# Designing a minibinder against a Burkholderia antirestriction protein

An arginine on a loop between helices marks the site addressed here on a Burkholderia antirestriction protein. Around it lie further arginines and several hydrophobic side chains.

Target sequence, possibly a single domain: MIAANSAEQRDINARLVGTAQRSRFLVDLFGTRLSIAGEARVFGCARRLSTDYTGGYWNFYRLPNGSGYLAPEVPPASGKFDVCIAANSYEGSVSADAFGIIVTSYVLNGLVFDLAQRRLDCDVLADKYHALVNYAKQHDERIEILRAID

Starting 86-residue minibinder: LRFRFRVEKGIEGEVLVQLLALDDDGDISDDALGDHAREVRLPLDGKPRDYEVEFDVTGRRYLAVILLRSDDNSVTIALRKTVEVN

Structure prediction before any mutation:
């Protein structure tokens, strides 16, 4: 059925979170206990992955599959973030949106690892991580995103 | 460390008070994620109240958080501030 493909395309769009819903978004993504720690880890990860990151406002995005991510509102003057990740030898230049997906993916996966090491329940965070990666596979910049998070 | 704060009337739910350890670069340290000893959850019954919460600390820098979660799942971050301990 050809019409089903059009409906599926609508389901992949990220939706910007309104200002009044930002705190609820953090709780939905990271859980109540880790909501502020998770957001802080996003900013810390951004600093570690790109020297182009100098702070600024971040937009929050909900995905139709129940996951989400944070991304800088304003890209660097060049228009892209240069990303360098020594652990997997990745170097590349990506949009602010892709940069946010990369950073959020690392933070979610890192939290899953940290909770699992402490034998704490990490299933909800793991589901958030996998759903974000599934969204990334459909993204215009999927090649760079998937290389960065590999 | 001791925190004093007032919760306004009309909120039923819980307040979460956290002291999240920071590393030398100002990032959330790995220890902060598993440390329930620096986390207090208190019920909110909708009446205005003053609270005092005290934590035993071993580090030098923390991110102090006061988060209000209502029974209808609205969320307010009442405090988010770096605190240095001498």
């Amino acid at each position: 059925m050809i019409a089903a493909n059009s409906a599926e395309q609508r389901d992949i769009n990220a939706r910007l979170v309104g200002t009044a819903q930002r705190s609820r978004f953090l709780v939905d993504l990271f859980g109540t206990r880790l909501s502020i720690a998770g957001e802080a880890r996003v900013f810390g990860c951004a600093r570690r992955l790109s020297t182009d990151y100098t702070g600024g406002y971040w937009n929050f995005y909900r995905l139709p599959n129940g996951s989400g991510y944070l991304a800088p509102e304003v890209p660097p003057a060049s228009g892209k973030f240069d990303v360098c990740i020594a652990a997997n030898s990745y170097e590349g230049s990506v949009s602010a949106d892709a940069f946010g997906i990369i950073v959020t993916s690392y933070v979610l996966n890192g939290l899953v690892f940290d909770l699992a090491q402490r034998r704490l329940d990490c299933d909800v965070l793991a589901d958030k991580y996998h759903a974000l990666v599934n969204y990334a596979k459909q993204h215009d910049e999927r090649i760079e995103i998937l290389r960065a998070i590999d | 460390l001791r925190f004093r704060f007032r919760v306004e009337k009309g909120i039923e739910g819980e307040v979460l008070v956290q002291l999240l350890a920071l590393d030398d670069d100002g990032d959330i340290s790995d220890d902060a994620l598993g440390d329930h000893a620096r986390e207090v959850r208190l019920p909110l019954d909708g009446k205005p109240r003053d609270y005092e919460v005290e934590f035993d600390v071993t580090g030098r820098r923390y991110l102090a958080v006061i988060l209000l979660r209502s029974d209808d799942n609205s969320v307010t971050i009442a405090l988010r501030k770096t605190v240095e301990v001498n």

All structures are computed, and every effect on binding comes from calculation rather than experiment.

Initially, the binder's Q18, L33, H36 and E39 surround that loop arginine, target R33. Binder D27 and D30 pair with other arginines, while strands 5 and 6 lie against target S23, V27 and I36. Each mutant is made from, and compared with, the best design so far, called the template.

## 1. G34->F/H36->E

Problem: What happens when these two binder loop residues change together?

Solution: The mutant ranks better and becomes the template. Where glycine only grazes the target, phenylalanine packs against target R33, L34, L115, R118 and L120. Binder E36 loses the histidine's hydrogen bond and packing with target R33. Covering the leucines plausibly drives the gain, though this pair cannot separate the two mutations.

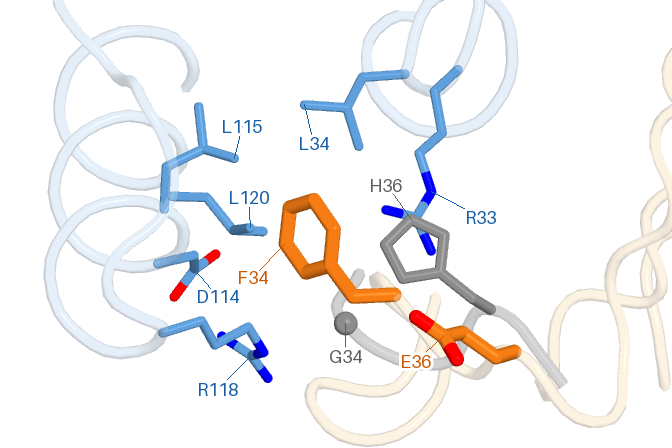
G34->F/H36->E near target R33, L34, L115 and L120, with old side chains gray, new ones orange and target residues blue. Each close-up shows one of several predicted models, with close polar atoms joined by dashes; the discussion ignores those that don't recur across predictions.

## 2. E39->D

Problem: How does a shorter acid fare in binder strand 3?

Solution: Predicted binding is weaker. Aspartate keeps the salt bridge to target R33 but loses glutamate's packing against it, and binder L20 leaves target A37. The extra methylene may help seat the binder, so E39 stays.

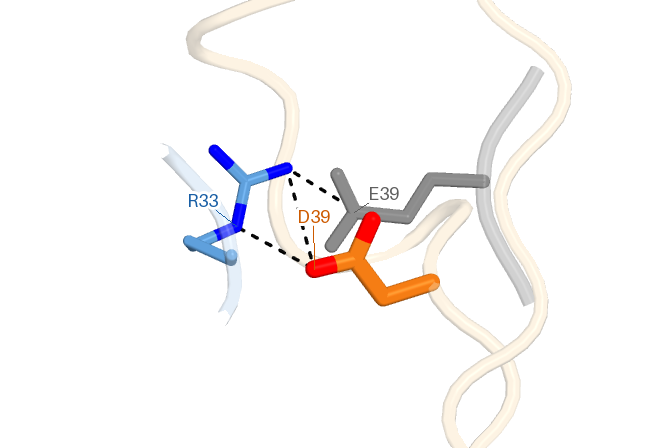
E39->D beside target R33.

## 3. L20->P

Problem: What does proline do in binder strand 2?

Solution: It is predicted to destabilize the complex greatly. Leucine rests on target A37, whereas proline makes no lasting contact. Lacking a backbone NH, proline may also distort the strand.

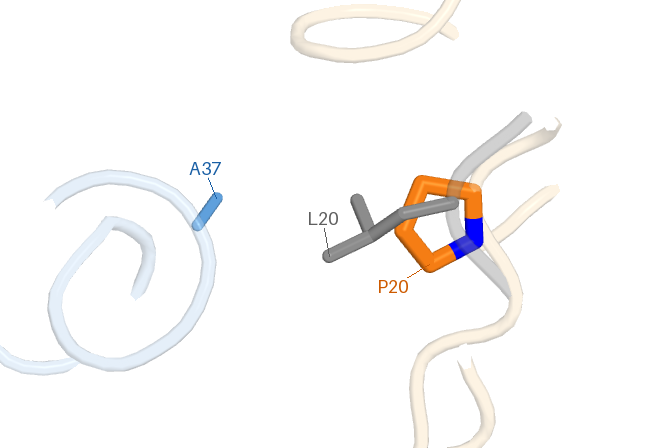
L20->P beside target A37.

## 4. R69->E

Problem: What follows from reversing this charge in binder strand 5?

Solution: The mutation is predicted to stabilize the complex and is carried forward. Glutamate gives up arginine's packing on target V27, keeps a hydrogen bond to target T32 and adds a salt bridge to target R24. An acid probably suits this positive neighborhood better.

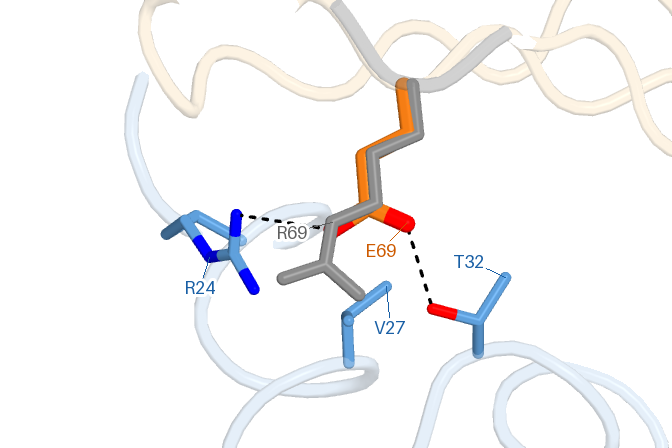
R69->E with target R24, V27 and T32.

## 5. L20->V/F34->Y

Problem: How do a smaller strand residue and an added hydroxyl in the loop combine?

Solution: The mutant ranks far worse. Valine loses leucine's hold on target A37. Tyrosine retains target L34, L115 and R118, but trades target R33 and L120 for D114. Either the shorter reach or a polar group among leucines could be responsible.

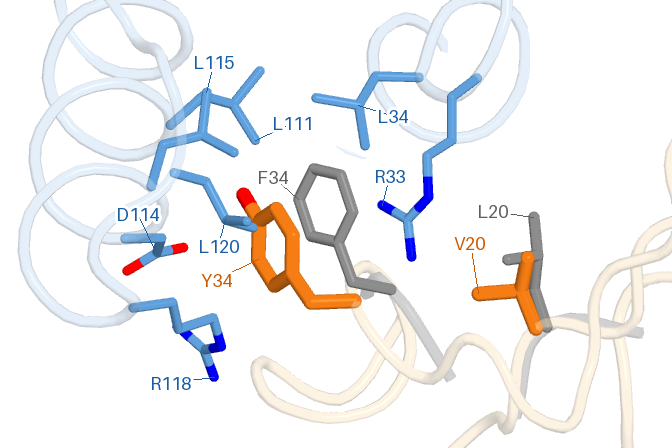
L20->V/F34->Y, with target residues including L34, D114, L115 and R118.

## 6. L33->R

Problem: What is the effect of a positive charge at this binder loop position?

Solution: Predicted binding weakens. The leucine packs on target R41 and D114. Arginine forms a salt bridge with target D114 but brings its charge close to target R41, which loses its bridge to binder D30. Repulsion and lost pairing apparently outweigh the new bridge.

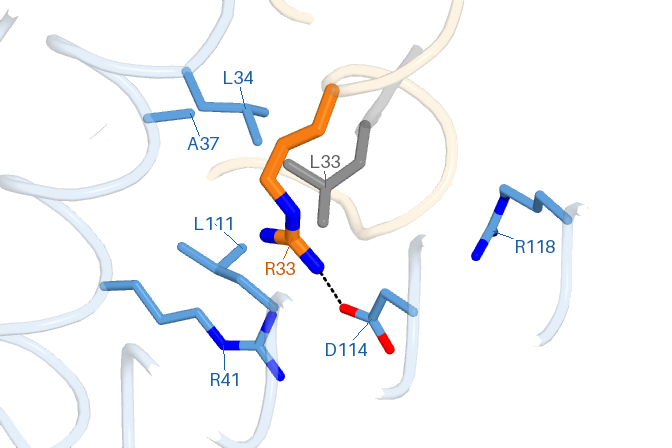
L33->R near target A37, R41 and D114.

## 7. Q18->Y/E69->D

Problem: What comes of an aromatic ring in binder strand 2 with a shorter acid in strand 5?

Solution: The pair is predicted to destabilize the complex markedly. Glutamine's hydrogen bond to the backbone of target R33 disappears, and tyrosine merely brushes that region. Aspartate still pairs with target R24 but releases T32. Binder D27 also loses its bridges to target R47 and R48, suggesting a wider shift.

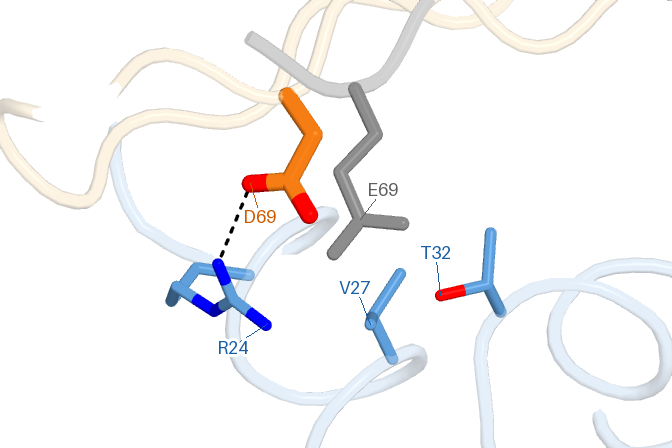
E69->D with target R24, V27 and T32.

## 8. F34->M

Problem: How does a flexible side chain compare with the ring in this binder loop?

Solution: It ranks about the same, and the template keeps phenylalanine. Methionine covers target R33, L34, L115 and L120, missing only R118. Aromaticity seems unnecessary if the side chain can mold itself to the patch.

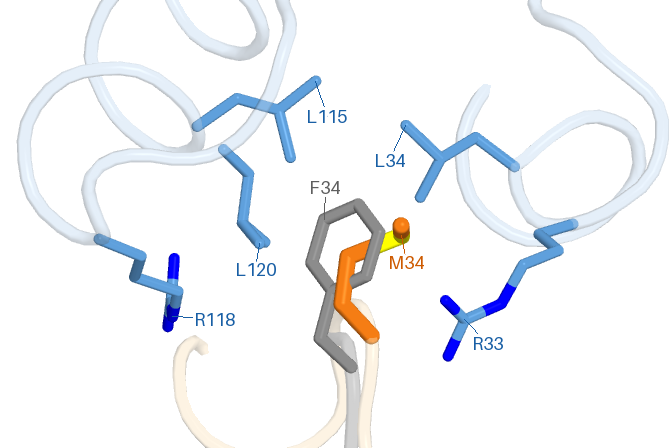
F34->M among target R33, L34, L115, R118 and L120.

## 9. E69->D

Problem: What does this binder mutation do alone?

Solution: Predicted binding is essentially unchanged, so E69 stays. Aspartate preserves both the bridge to target R24 and the hydrogen bond to target T32, on which it also packs. This points to Q18->Y, alone or in combination, as the source of mutant 7's loss.

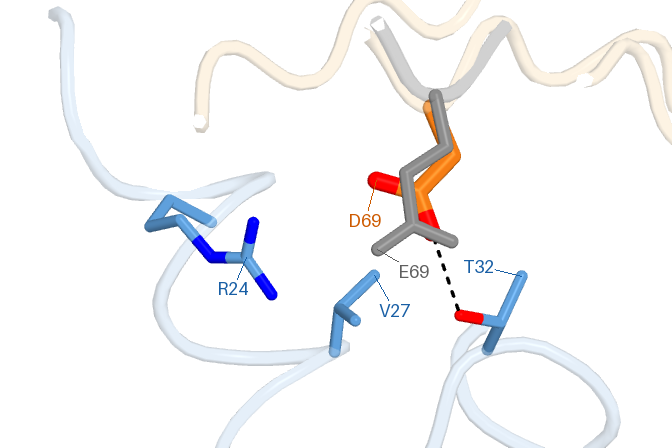
E69->D beside target R24, V27 and T32.

## 10. V65->L

Problem: What does one extra carbon do in binder strand 5?

Solution: The mutant ranks much worse. Both side chains pack on target I36, but with leucine, binder L20, D27 and I28 lose target A37, R48 and A40, respectively. The larger residue may wedge the surfaces out of alignment.

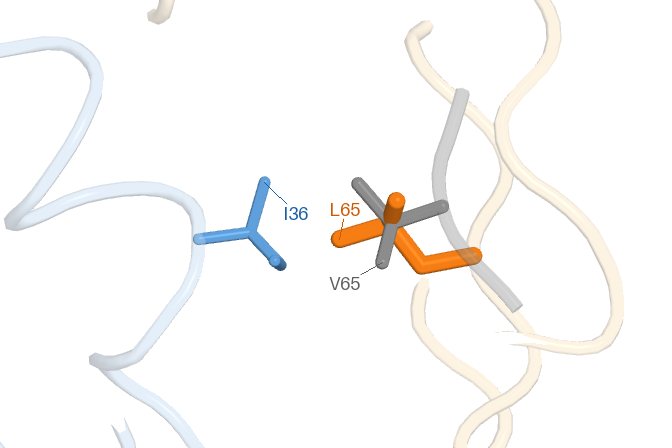
V65->L against target I36.

## 11. I77->Q

Problem: How does a polar residue fare in binder strand 6?

Solution: Predicted binding is stronger, making this the new template. Isoleucine packs on target S23 and I36, while glutamine only skims S23. Meanwhile binder L67 settles onto target V27 and T32, and binder E69 onto V27, although binder N73 and V75 lose some contacts. The benefit is probably indirect, with strand 5 fitting more closely.

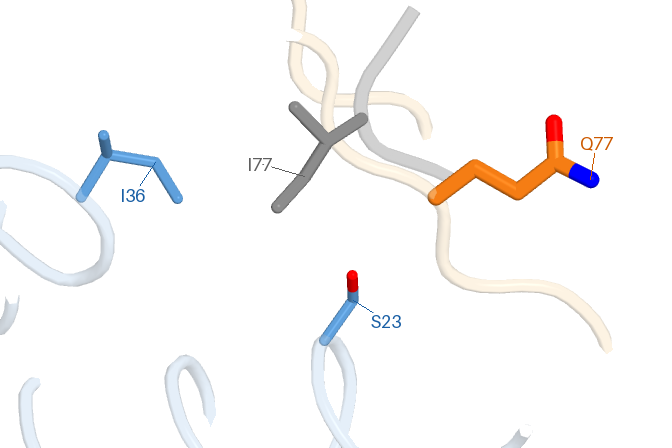
I77->Q near target S23 and I36.

## 12. F34->I

Problem: What happens with a beta-branched side chain in this binder loop?

Solution: It is predicted to destabilize the complex substantially. Isoleucine loses target R118 but touches the same four residues as methionine, so its own contacts do not explain the drop. Branching near the backbone may strain the loop, where binder I28 loses its backbone hydrogen bond to target R41.

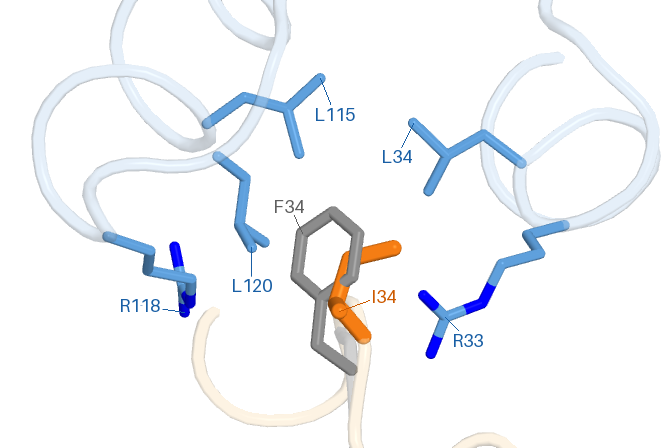
F34->I among target R33, L34, L115, R118 and L120.

## 13. F34->G

Problem: What if the binder's original glycine returns while E36 remains?

Solution: The mutant ranks worse. Phenylalanine's broad packing dwindles to glancing contact with target R33 and L120. This isolates a contribution from the ring and supports its role in mutant 1. Glycine costs less than isoleucine, suggesting that a poor fit can be worse than a gap.

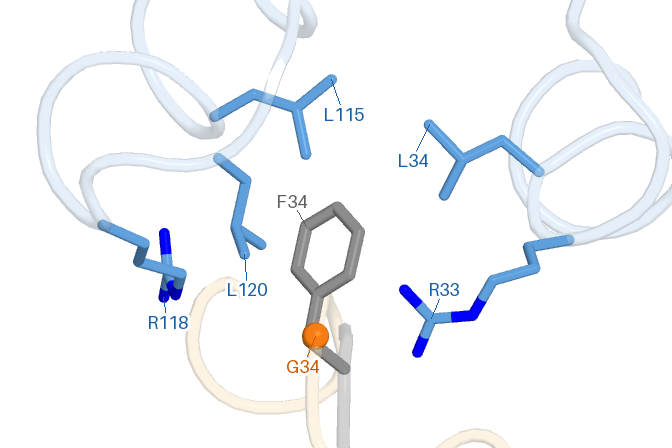
F34->G with target R33, L34, L115, R118 and L120.

## 14. G26->S/L67->Y

Problem: How does enlarging residues in a binder loop and strand 5 turn out?

Solution: Predicted binding is far weaker. Serine loses glycine's faint contact with target R47. Tyrosine keeps leucine's packing on target T32 and hydrogen-bonds to target S35, but leaves V27. Contacts with target A37, A40 and R48 are also disturbed. A stiffer loop or an oversized ring could each be the cause.

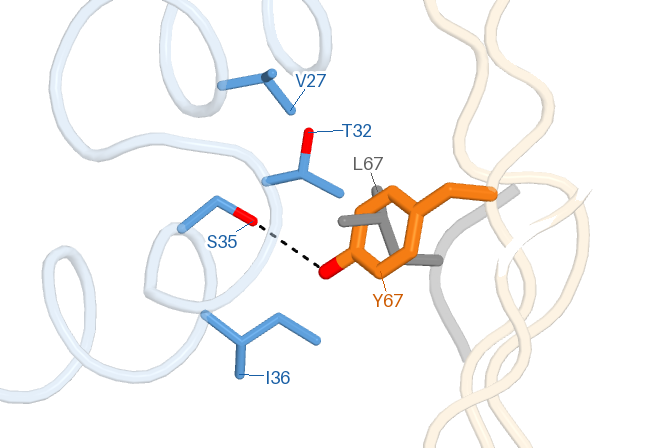
L67->Y near target V27, T32, S35 and I36.

## 15. E69->L/R80->L

Problem: What results when leucines replace charges in binder strands 5 and 6?

Solution: The pair is predicted to destabilize the complex. The leucines retain packing on target V27 and I36, respectively. However, binder position 69 loses its polar links to target R24 and T32, and position 80 its salt bridge to target E39. These losses likely matter, though their shares are unknown.

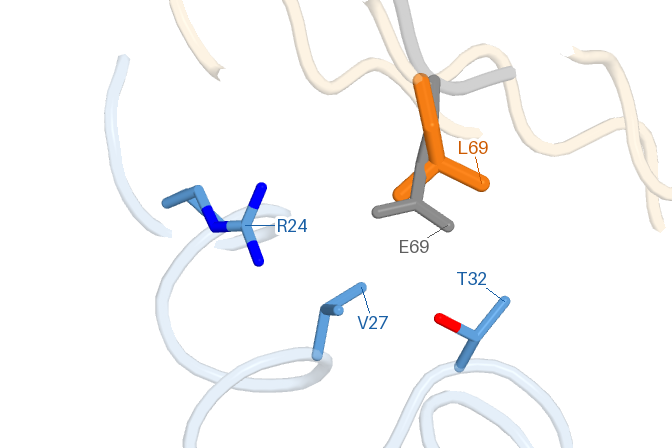
E69->L with target R24, V27 and T32.

## 16. D27->I/E39->D

Problem: What is the effect of removing a binder loop acid and shortening one in strand 3?

Solution: The mutant ranks worse. Isoleucine gives up aspartate's bridges to target R47 and R48 and finds no stable partner. Binder D39 retains both packing and pairing with target R33. Since E39->D alone ranks worse on an earlier template, the cost of D27->I remains uncertain.

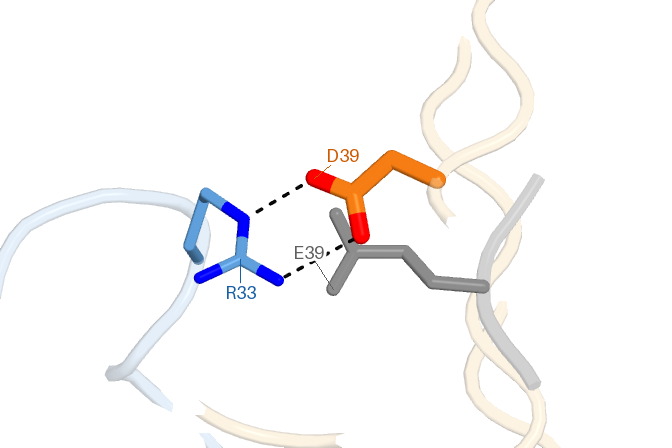
E39->D next to target R33.

## What the target wants

The best design is mutant 11, carrying G34->F/H36->E/R69->E/I77->Q. It ranks far better than the start, and its interface is predicted with confidence.

Final sequence: LRFRFRVEKGIEGEVLVQLLALDDDGDISDDALFDEAREVRLPLDGKPRDYEVEFDVTGRRYLAVILLESDDNSVTQALRKTVEVN

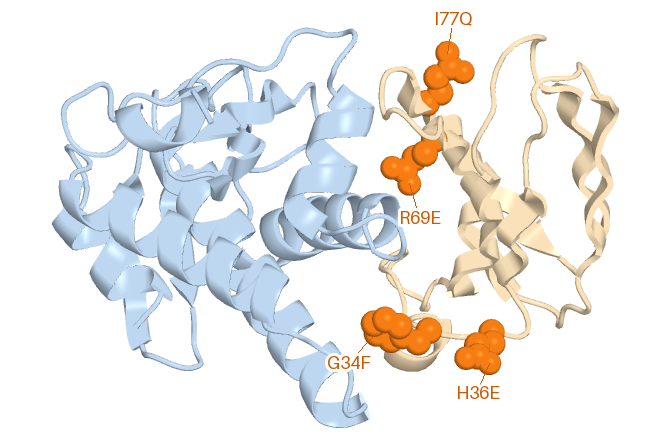
The final complex, with the target pale blue, the binder pale orange and side chains that differ from the start as orange spheres.

The predictions favor phenylalanine or methionine at binder position 34, covering target L34, L115 and L120. They also favor acids facing the target's arginines: glutamate at binder 39 for R33, and either acid at binder 69 for R24. Binder D27 and D30 pair with target R47, R48 and R41, and binder R80 with target E39, though none is tested alone.

Nonpolar contacts appear to need a close fit, with binder L20 on target A37, binder L33 against target R41, binder V65 on target I36 and binder L67 on target V27. Glutamine suits binder position 18, where it bonds to the target backbone, and position 77, where less contact is preferred.

In the binder, the predictions argue against proline at 20, arginine at 33 or 69, isoleucine or glycine at 34, and leucine at 65. Tyrosine at 18, 34 or 67 is suspect, but appears only in double mutants.